Scientist: The target is the excisionase-family DNA binding domain-containing protein from Vogesella.
Target sequence: MSEQEFVTTRQAAEVIGVSYTTIQRMVEQGLLKAWKTTGGHRRISRASLNAYITGKASRKLRSQLLVYHVEKQEEKRQQLAQMLEAWKLPLQVRAFNDGISALVAIGQERPDVLIIDLLMPGVSAFDLLQLLQQPEHPLEGIDIVLTSDMDNDMVQQWASLPANVVFYGYPLPQQQMQGYFQAKAQML
Starting binder: SPLIRALLFAYSFAKYTGNTELFEVVEEYKDSDEIYIDEDGKEYTYEELYELKKKELEELKKQ

This is the structural model for those sequences.
Amino acid sequence: MSEQEFVTTRQAAEVIGVSYTTIQRMVEQGLLKAWKTTGGHRRISRASLNAYITGKASRKLRSQLLVYHVEKQEEKRQQLAQMLEAWKLPLQVRAFNDGISALVAIGQERPDVLIIDLLMPGVSAFDLLQLLQQPEHPLEGIDIVLTSDMDNDMVQQWASLPANVVFYGYPLPQQQMQGYFQAKAQML
Amino acid sequence: SPLIRALLFAYSFAKYTGNTELFEVVEEYKDSDEIYIDEDGKEYTYEELYELKKKELEELKKQ
């Protein structure tokens, strides 16, 4: 048992059960505190690691999937909220009426699933696509559901979506979406 | 440090997309009492960290 105020990147990776690279991204995203020694090696705050583990363990004990829904139109927000609630899955849903406020919230507390409309003010589809194609982007680890009531031809221009991204056009396909969320909730 | 995490997220978003709108919004949290400690152990207030990241974004645009 170590009583050091810190652990190495490797030790943190072993404790959490993730890759070395994932620990580095967590530090860059502010999820873990770190500093460098004179030799250039990172020291991960043990207190921040313990807080992360405690928060993750508490979330798993609650068995709720954190879902952020970003939609400008109140009617569509209410319709999706009713649809999600009707499935009686262990979901905690937060709704946002603009992309910027949602992205700030993601920075503060990362959801398990982000449902976002392609035409949200402040966050263009191009920006999102460009971000998602980066190997180490700030939305890594978040499963993304894209929605749109736009022309399907525009949607088909998304020739290749990352594995963590799915798309649903309006009218939203209730059975497909229910299956998607059932699968995500089972992975809690 | 949820506001520090939001600031660093907004910096990363601006860096990768070129869209600084999110980064500009998070300046509004400048009165936060959260403290960031960098890899060298140096402490920054929220506002100090914001200005540092702003300068980094400006330097990236010059390239």
Every structure and binding effect we discuss is computed, and none has been measured. The first mutant carries two changes in the binder: R to E at position 5, in helix 1, and L to S at position 22, in helix 2. What happens?

Colleague: Computed binding goes down sharply, so the starting design stays the reference. There, R5 lies against the target's G30 and L31, and its side chain hydrogen-bonds to the backbone of the target's Q108. L22 sits on the target's I100, L103 and V104. The mutant gets no dependable placement, so its new contacts can't be read. Probably the reversed charge at 5, the lost greasy surface at 22, or both do the harm.

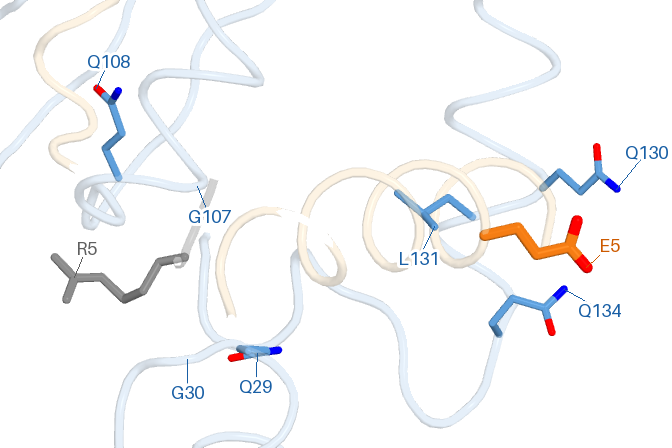
R to E at position 5, old side chain gray and new one orange, near the target's G30, G107 and Q108 in blue. Each close-up shows one of several predicted models, with close polar atoms joined by dashes; the text counts only contacts that most of the models share.

Scientist: Next, R to Q at position 5, together with F to H at position 13, also in helix 1. Glutamine is polar but uncharged.

Colleague: Down sharply again, and the reference stands. F13 packs on the target's L103 and L131 in the reference. Once more the model finds no trustworthy pose. Histidine is more polar than phenylalanine, which may suit those two leucines poorly, but the change at 5 could be equally to blame.

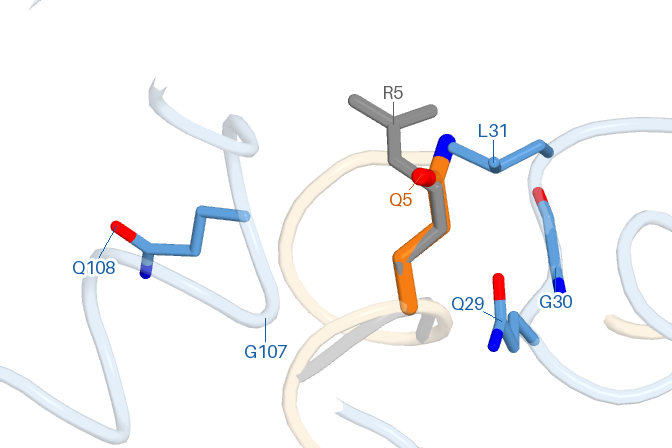
R to Q at position 5, with the target's G30, L31 and Q108.

Scientist: Now R to A at position 5 and Y to K at position 16, near the end of helix 1.

Colleague: This mutant also loses a great deal of computed binding and is set aside. Y16 packs on the target's L131 and Q134, and its side chain hydrogen-bonds to the backbone of E136. No reliable pose shows what K16 does instead. Alanine is too short to replace arginine's hydrogen bond, and lysine has no aromatic ring to lay on L131; either loss could plausibly matter.

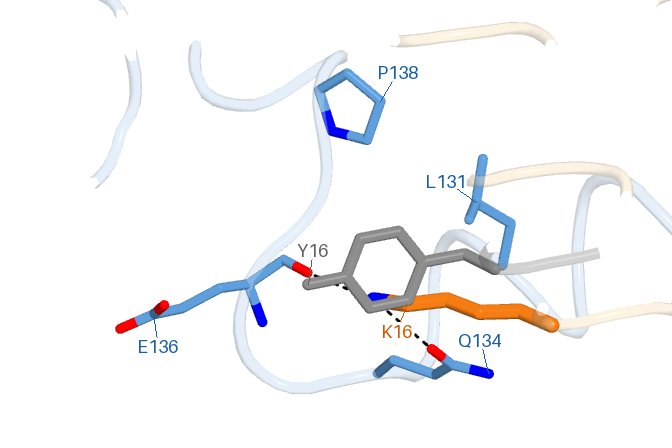
Y to K at position 16, with the target's L131, Q134, E136 and P138.

Scientist: What about P to A at position 2 with F to W at position 13?

Colleague: Computed binding goes up by a large margin, and both changes carry forward into a new reference. W13 keeps L103 and L131 and adds the target's P138 and L139, while A2 still packs on Q108 as P2 did. The binder shifts: Y16 gains P138, but T17 loses D127 and L131, and N19 loses its hydrogen bond to D127. Tryptophan's larger aromatic surface is a likely contributor, though the two changes aren't separated.

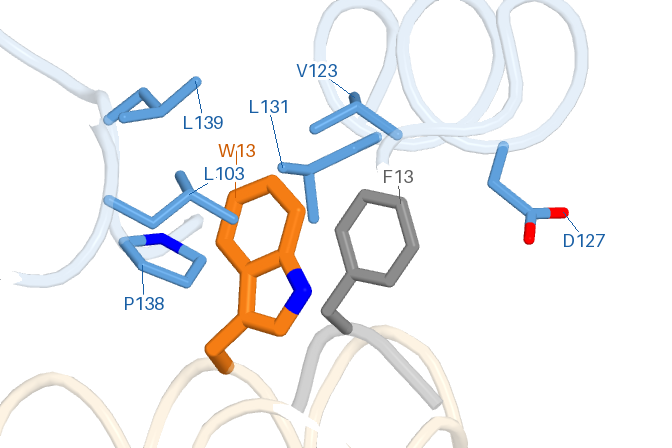
F to W at position 13, with the target's L103, L131, P138 and L139.

Scientist: On that reference, T to S at position 17 and E to Y at position 39, in a loop.

Colleague: Computed binding goes down, so neither change is kept. S17 touches the target's D127 and L131 only lightly, much as T17 touched L131. E39 has no steady contact in this reference, whereas Y39 hydrogen-bonds to the target's T9 and packs on Q24, V27 and R42. On contacts alone that looks like a gain, so they don't explain the drop.

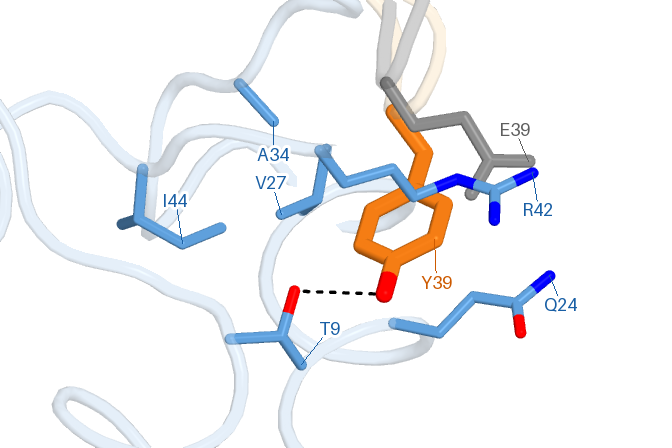
E to Y at position 39, with the target's T9, Q24, V27 and R42.

Scientist: Then R to D at position 5 with W to K at position 13.

Colleague: A steep fall in computed binding; the reference is unchanged. It has R5 hydrogen-bonded to the Q108 backbone and W13 spread over L103, L131, P138 and L139. The mutant has no dependable pose. Lysine's charge is probably unwelcome among those greasy target residues, but the reversed charge at 5 may hurt as well.

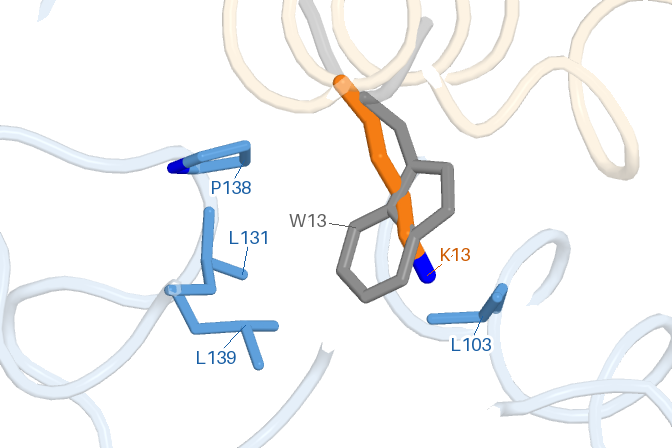
W to K at position 13, with the target's L103, L131, P138 and L139.

Scientist: R to K at position 5 keeps the positive charge. It comes with S to E at position 12, in helix 1.

Colleague: Computed binding still goes down a lot, and the mutant is dropped. This time the contacts are readable. K5 only grazes the target's G107 and Q108, without the hydrogen bond. E12 packs on P138, as S12 did, while W13 gains V123 and T17 gains D127. The missing hydrogen bond may be the cost, which would mean charge alone is not enough at 5, although E12 could contribute.

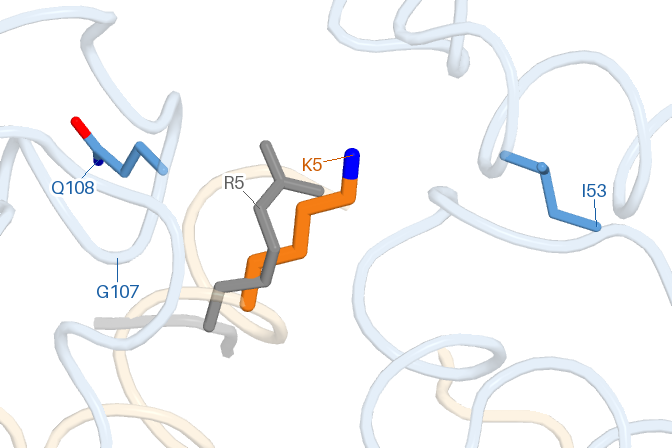
R to K at position 5, with the target's I53, G107 and Q108.

Scientist: Next, L to N at position 3 and A to L at position 6, both in helix 1.

Colleague: Computed binding goes up plainly, and both changes join the reference. A6 packs only on the target's G107. L6 reaches V104, G107 and Q108, and its backbone hydrogen-bonds to the backbone of G107. Position 3 brushes Q108 before and after. W13 also gains V123, while V25 loses I100 and Y29 loses V104. The bigger greasy side chain at 6 probably helps, but N3 was never tested apart from it.

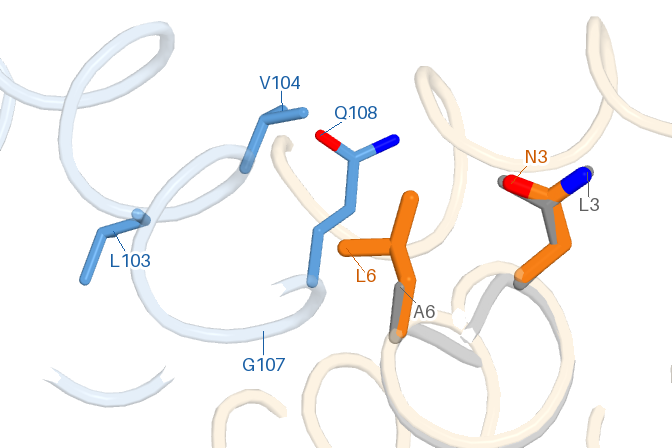
A to L at position 6 and L to N at position 3, with the target's L103, V104, G107 and Q108.

Scientist: And L to V at position 6, with I to V at position 37, in a strand?

Colleague: Computed binding goes down, so L6 and I37 stay. V6 still packs on G107 and Q108 but loses V104 and the backbone hydrogen bond to G107. V37 picks up the target's V15, where I37 had no steady contact. Valine's shorter side chain probably fills the space by V104 less well.

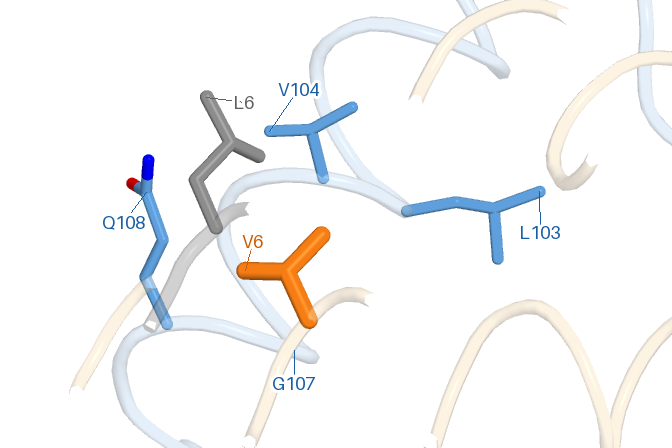
L to V at position 6, with the target's L103, V104, G107 and Q108.

Scientist: F to T at position 9, in the middle of helix 1, plus I to Q at position 37.

Colleague: That costs a great deal of computed binding, and the reference holds. F9 packs on the target's L103, I106, G107, P138 and L139; T9 keeps only P138, and the binder settles into a different pose. Position 37 has no steady contact either way. The likelier cause is at 9, where a small, partly polar side chain replaces a large aromatic one.

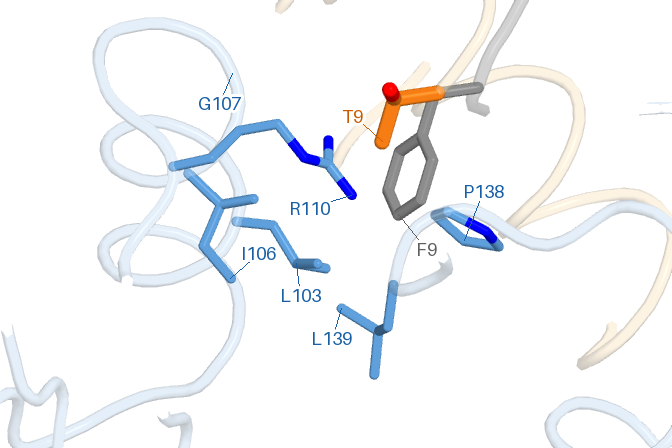
F to T at position 9, with the target's L103, I106, G107, P138 and L139.

Scientist: I to M at position 37 and D to N at position 38, side by side in the strand?

Colleague: Computed binding stays about level, so the reference is kept. Neither residue has a steady target contact before or after, though the pose shifts a little. With nothing gripped there, little change is unsurprising.

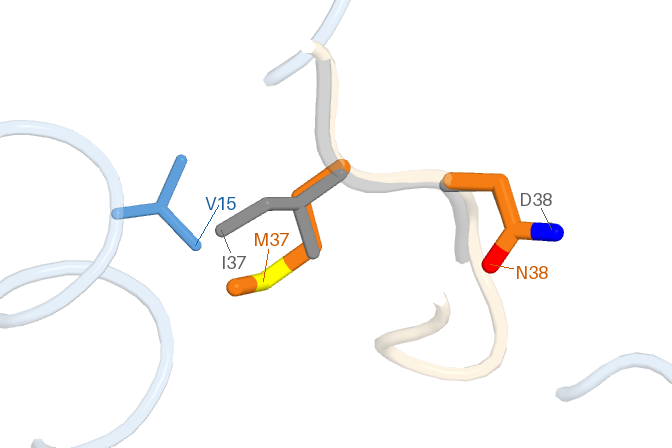
I to M at position 37 and D to N at position 38, with the target's V15.

Scientist: Y to R at position 11, in helix 1, and E to R at position 39.

Colleague: Essentially no change, and neither is adopted. Both positions lack steady target contacts with either residue, and A2 merely packs more firmly on Q108. Even reversing the charge at 39 seems to matter little here, presumably because the side chain meets nothing on the target.

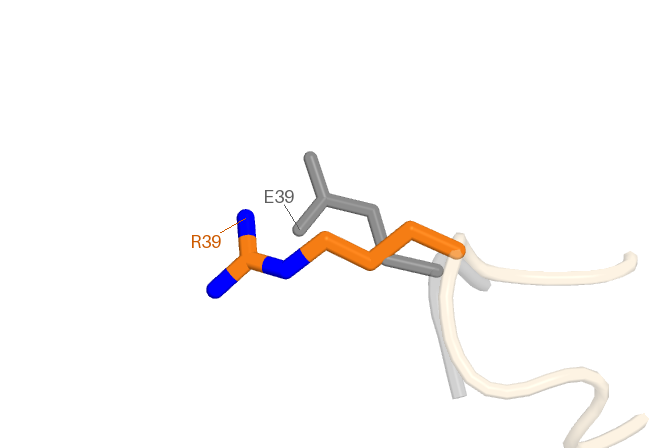
E to R at position 39, where no target residue is close enough to be drawn.

Scientist: F to Y at position 9 adds just a hydroxyl to the ring. It is paired with E to R at position 56, in helix 3.

Colleague: Computed binding goes down sharply, and the reference remains. The model loses any dependable pose, so Y9's contacts are unknown. E56 has no steady contact in the reference, which points towards position 9. The polar hydroxyl may fit badly among the greasy residues around F9.

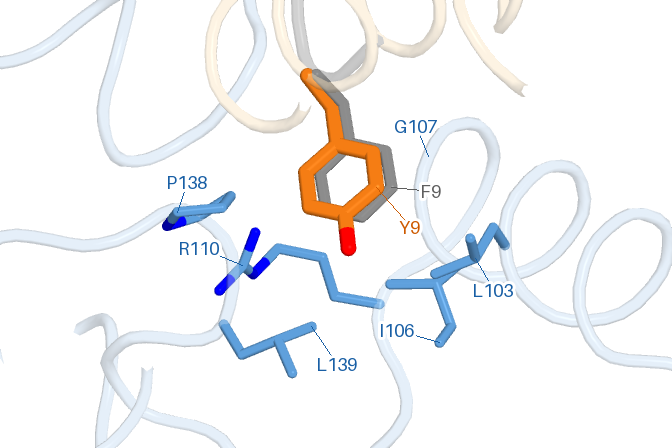
F to Y at position 9, with the target's L103, I106, G107, P138 and L139.

Scientist: I to A at position 4, in helix 1, and E to N at position 39?

Colleague: Computed binding goes down, so both are left out. Neither position has a steady target contact before or after. The pose shifts, and Y29 even gains packing on the target's V104. The contacts give no reason for the loss, nor do they say which change causes it.

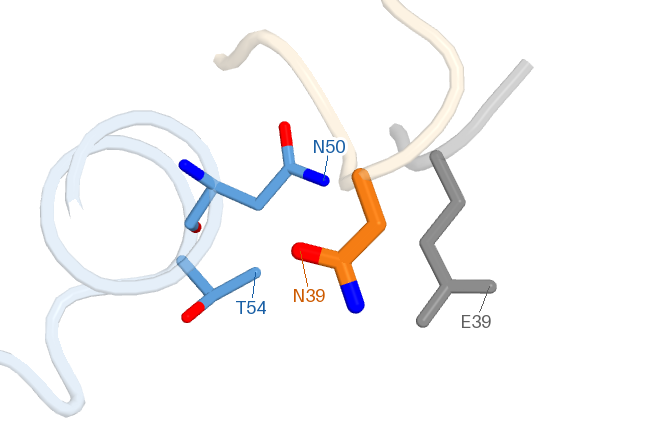
E to N at position 39, with the target's N50 and T54.

Scientist: A to K at position 2, with E to R at position 39 again.

Colleague: Computed binding is about the same, and the reference stays. A2 lightly touches G107 and Q108, while K2 packs more fully on Q108. R39 again finds no steady partner. The extra contact at 2 apparently buys little, perhaps because it lies on a polar residue.

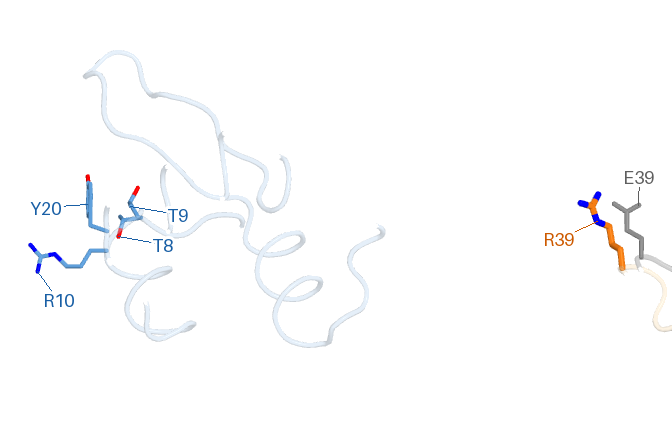
E to R at position 39, with the target's T8, T9, R10 and Y20.

Scientist: F to Y at position 9 returns, now with L to M at position 22.

Colleague: Another large drop, and neither change is kept. Here the pose is readable. Y9 holds L103, I106, G107 and P138 but loses L139, and its side chain hydrogen-bonds to the L103 backbone. M22 adds I100 to L103 and V104, and N19 hydrogen-bonds to the G122 backbone. Against that, L6 loses its backbone hydrogen bond to G107, and Y16 loses P138. The added hydroxyl may disturb the neighbouring contacts, though M22 can't be cleared.

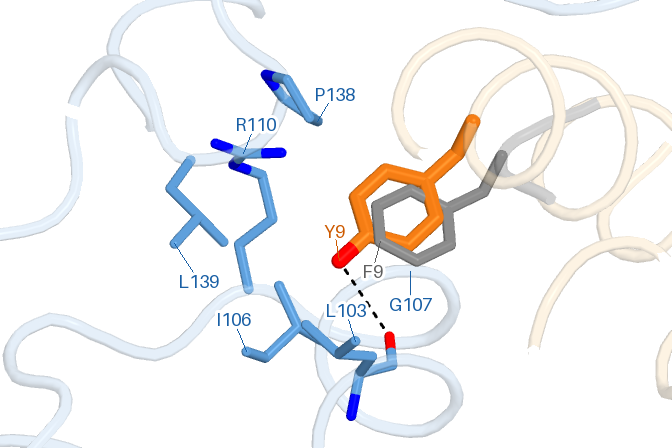
F to Y at position 9, with the target's L103, I106, G107, P138 and L139.

Scientist: Two new negative charges: S to D at position 1, in the leading loop, and Y to D at position 11.

Colleague: Computed binding barely moves, so the reference is unchanged. Neither position has a steady contact before or after. In the shifted pose, Y16's side chain hydrogen-bonds to the backbone of the target's P135 but no longer packs on E136. Both new charges probably sit clear of the interface.

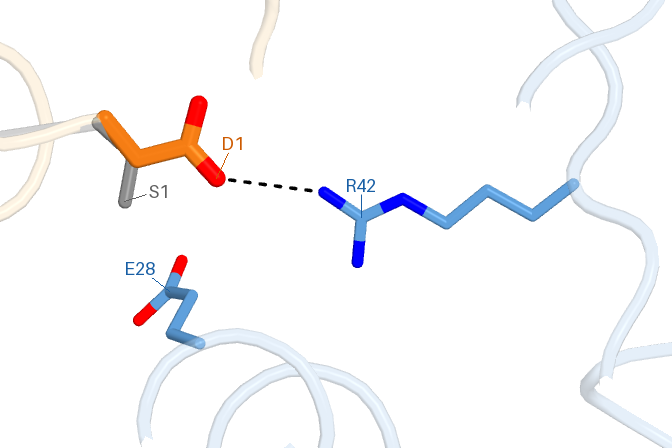
S to D at position 1, with the target's E28 and R42.

Scientist: F to V at position 9 and Y to H at position 16.

Colleague: Computed binding goes down sharply, and the reference survives. It has F9 in its greasy pocket and Y16 on L131, E136, H137 and P138. The mutant has no dependable pose. Valine is smaller than phenylalanine and histidine more polar than tyrosine, so either could weaken the packing; the pair can't be split.

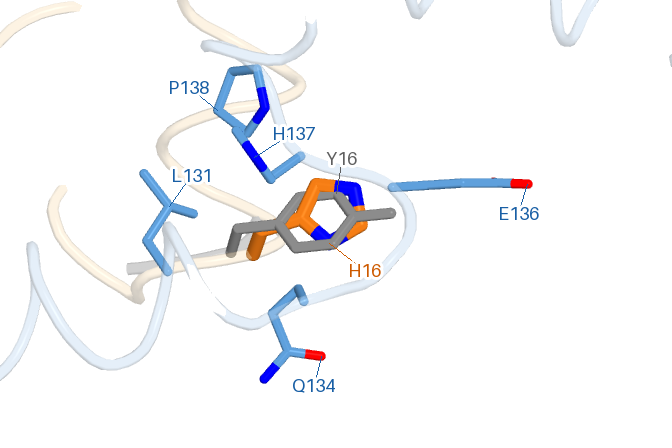
Y to H at position 16, with the target's L131, E136, H137 and P138.

Scientist: So which design ends up best?

Colleague: The reference carrying A2, N3, L6 and W13, with computed binding far above the starting design's.
Best design: SANIRLLLFAYSWAKYTGNTELFEVVEEYKDSDEIYIDEDGKEYTYEELYELKKKELEELKKQ

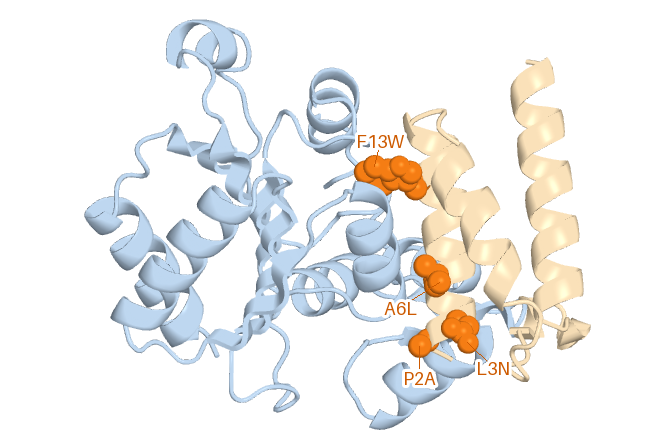
The whole complex, target pale blue and binder pale orange, with the side chains that differ from the start as orange spheres.

Scientist: What does this target want from a binder?

Colleague: The predictions favor a mostly greasy, aromatic face on helix 1, laid against the target's L103, V104, I106 and G107 and its loop residues P138 and L139. Position 9 wants phenylalanine: threonine, valine and tyrosine all appear only in mutants that fall sharply. Position 13 favors tryptophan, while histidine and lysine there coincide with large losses, each alongside a change at 5. Position 6 favors leucine over alanine or valine, with the paired changes leaving some doubt.

Position 16 favors tyrosine, since lysine and histidine both come with steep drops, and position 5 favors arginine, whose side chain reaches the Q108 backbone. All five replacements at 5 fall sharply, lysine included, but never alone. In helix 2, L22 packs on L103 and V104; serine and methionine there were tested only beside changes at 5 or 9, so its own weight is unsettled.

Positions 1, 11, 37 and 38 look tolerant in some pairings, as does lysine at 2. Position 39 accepts arginine, yet tyrosine and asparagine there appear in weaker mutants for reasons the contacts don't show. Above all, the predictions favor avoiding small or polar replacements in the greasy core, and not counting on extra contacts at the edge to make up for them.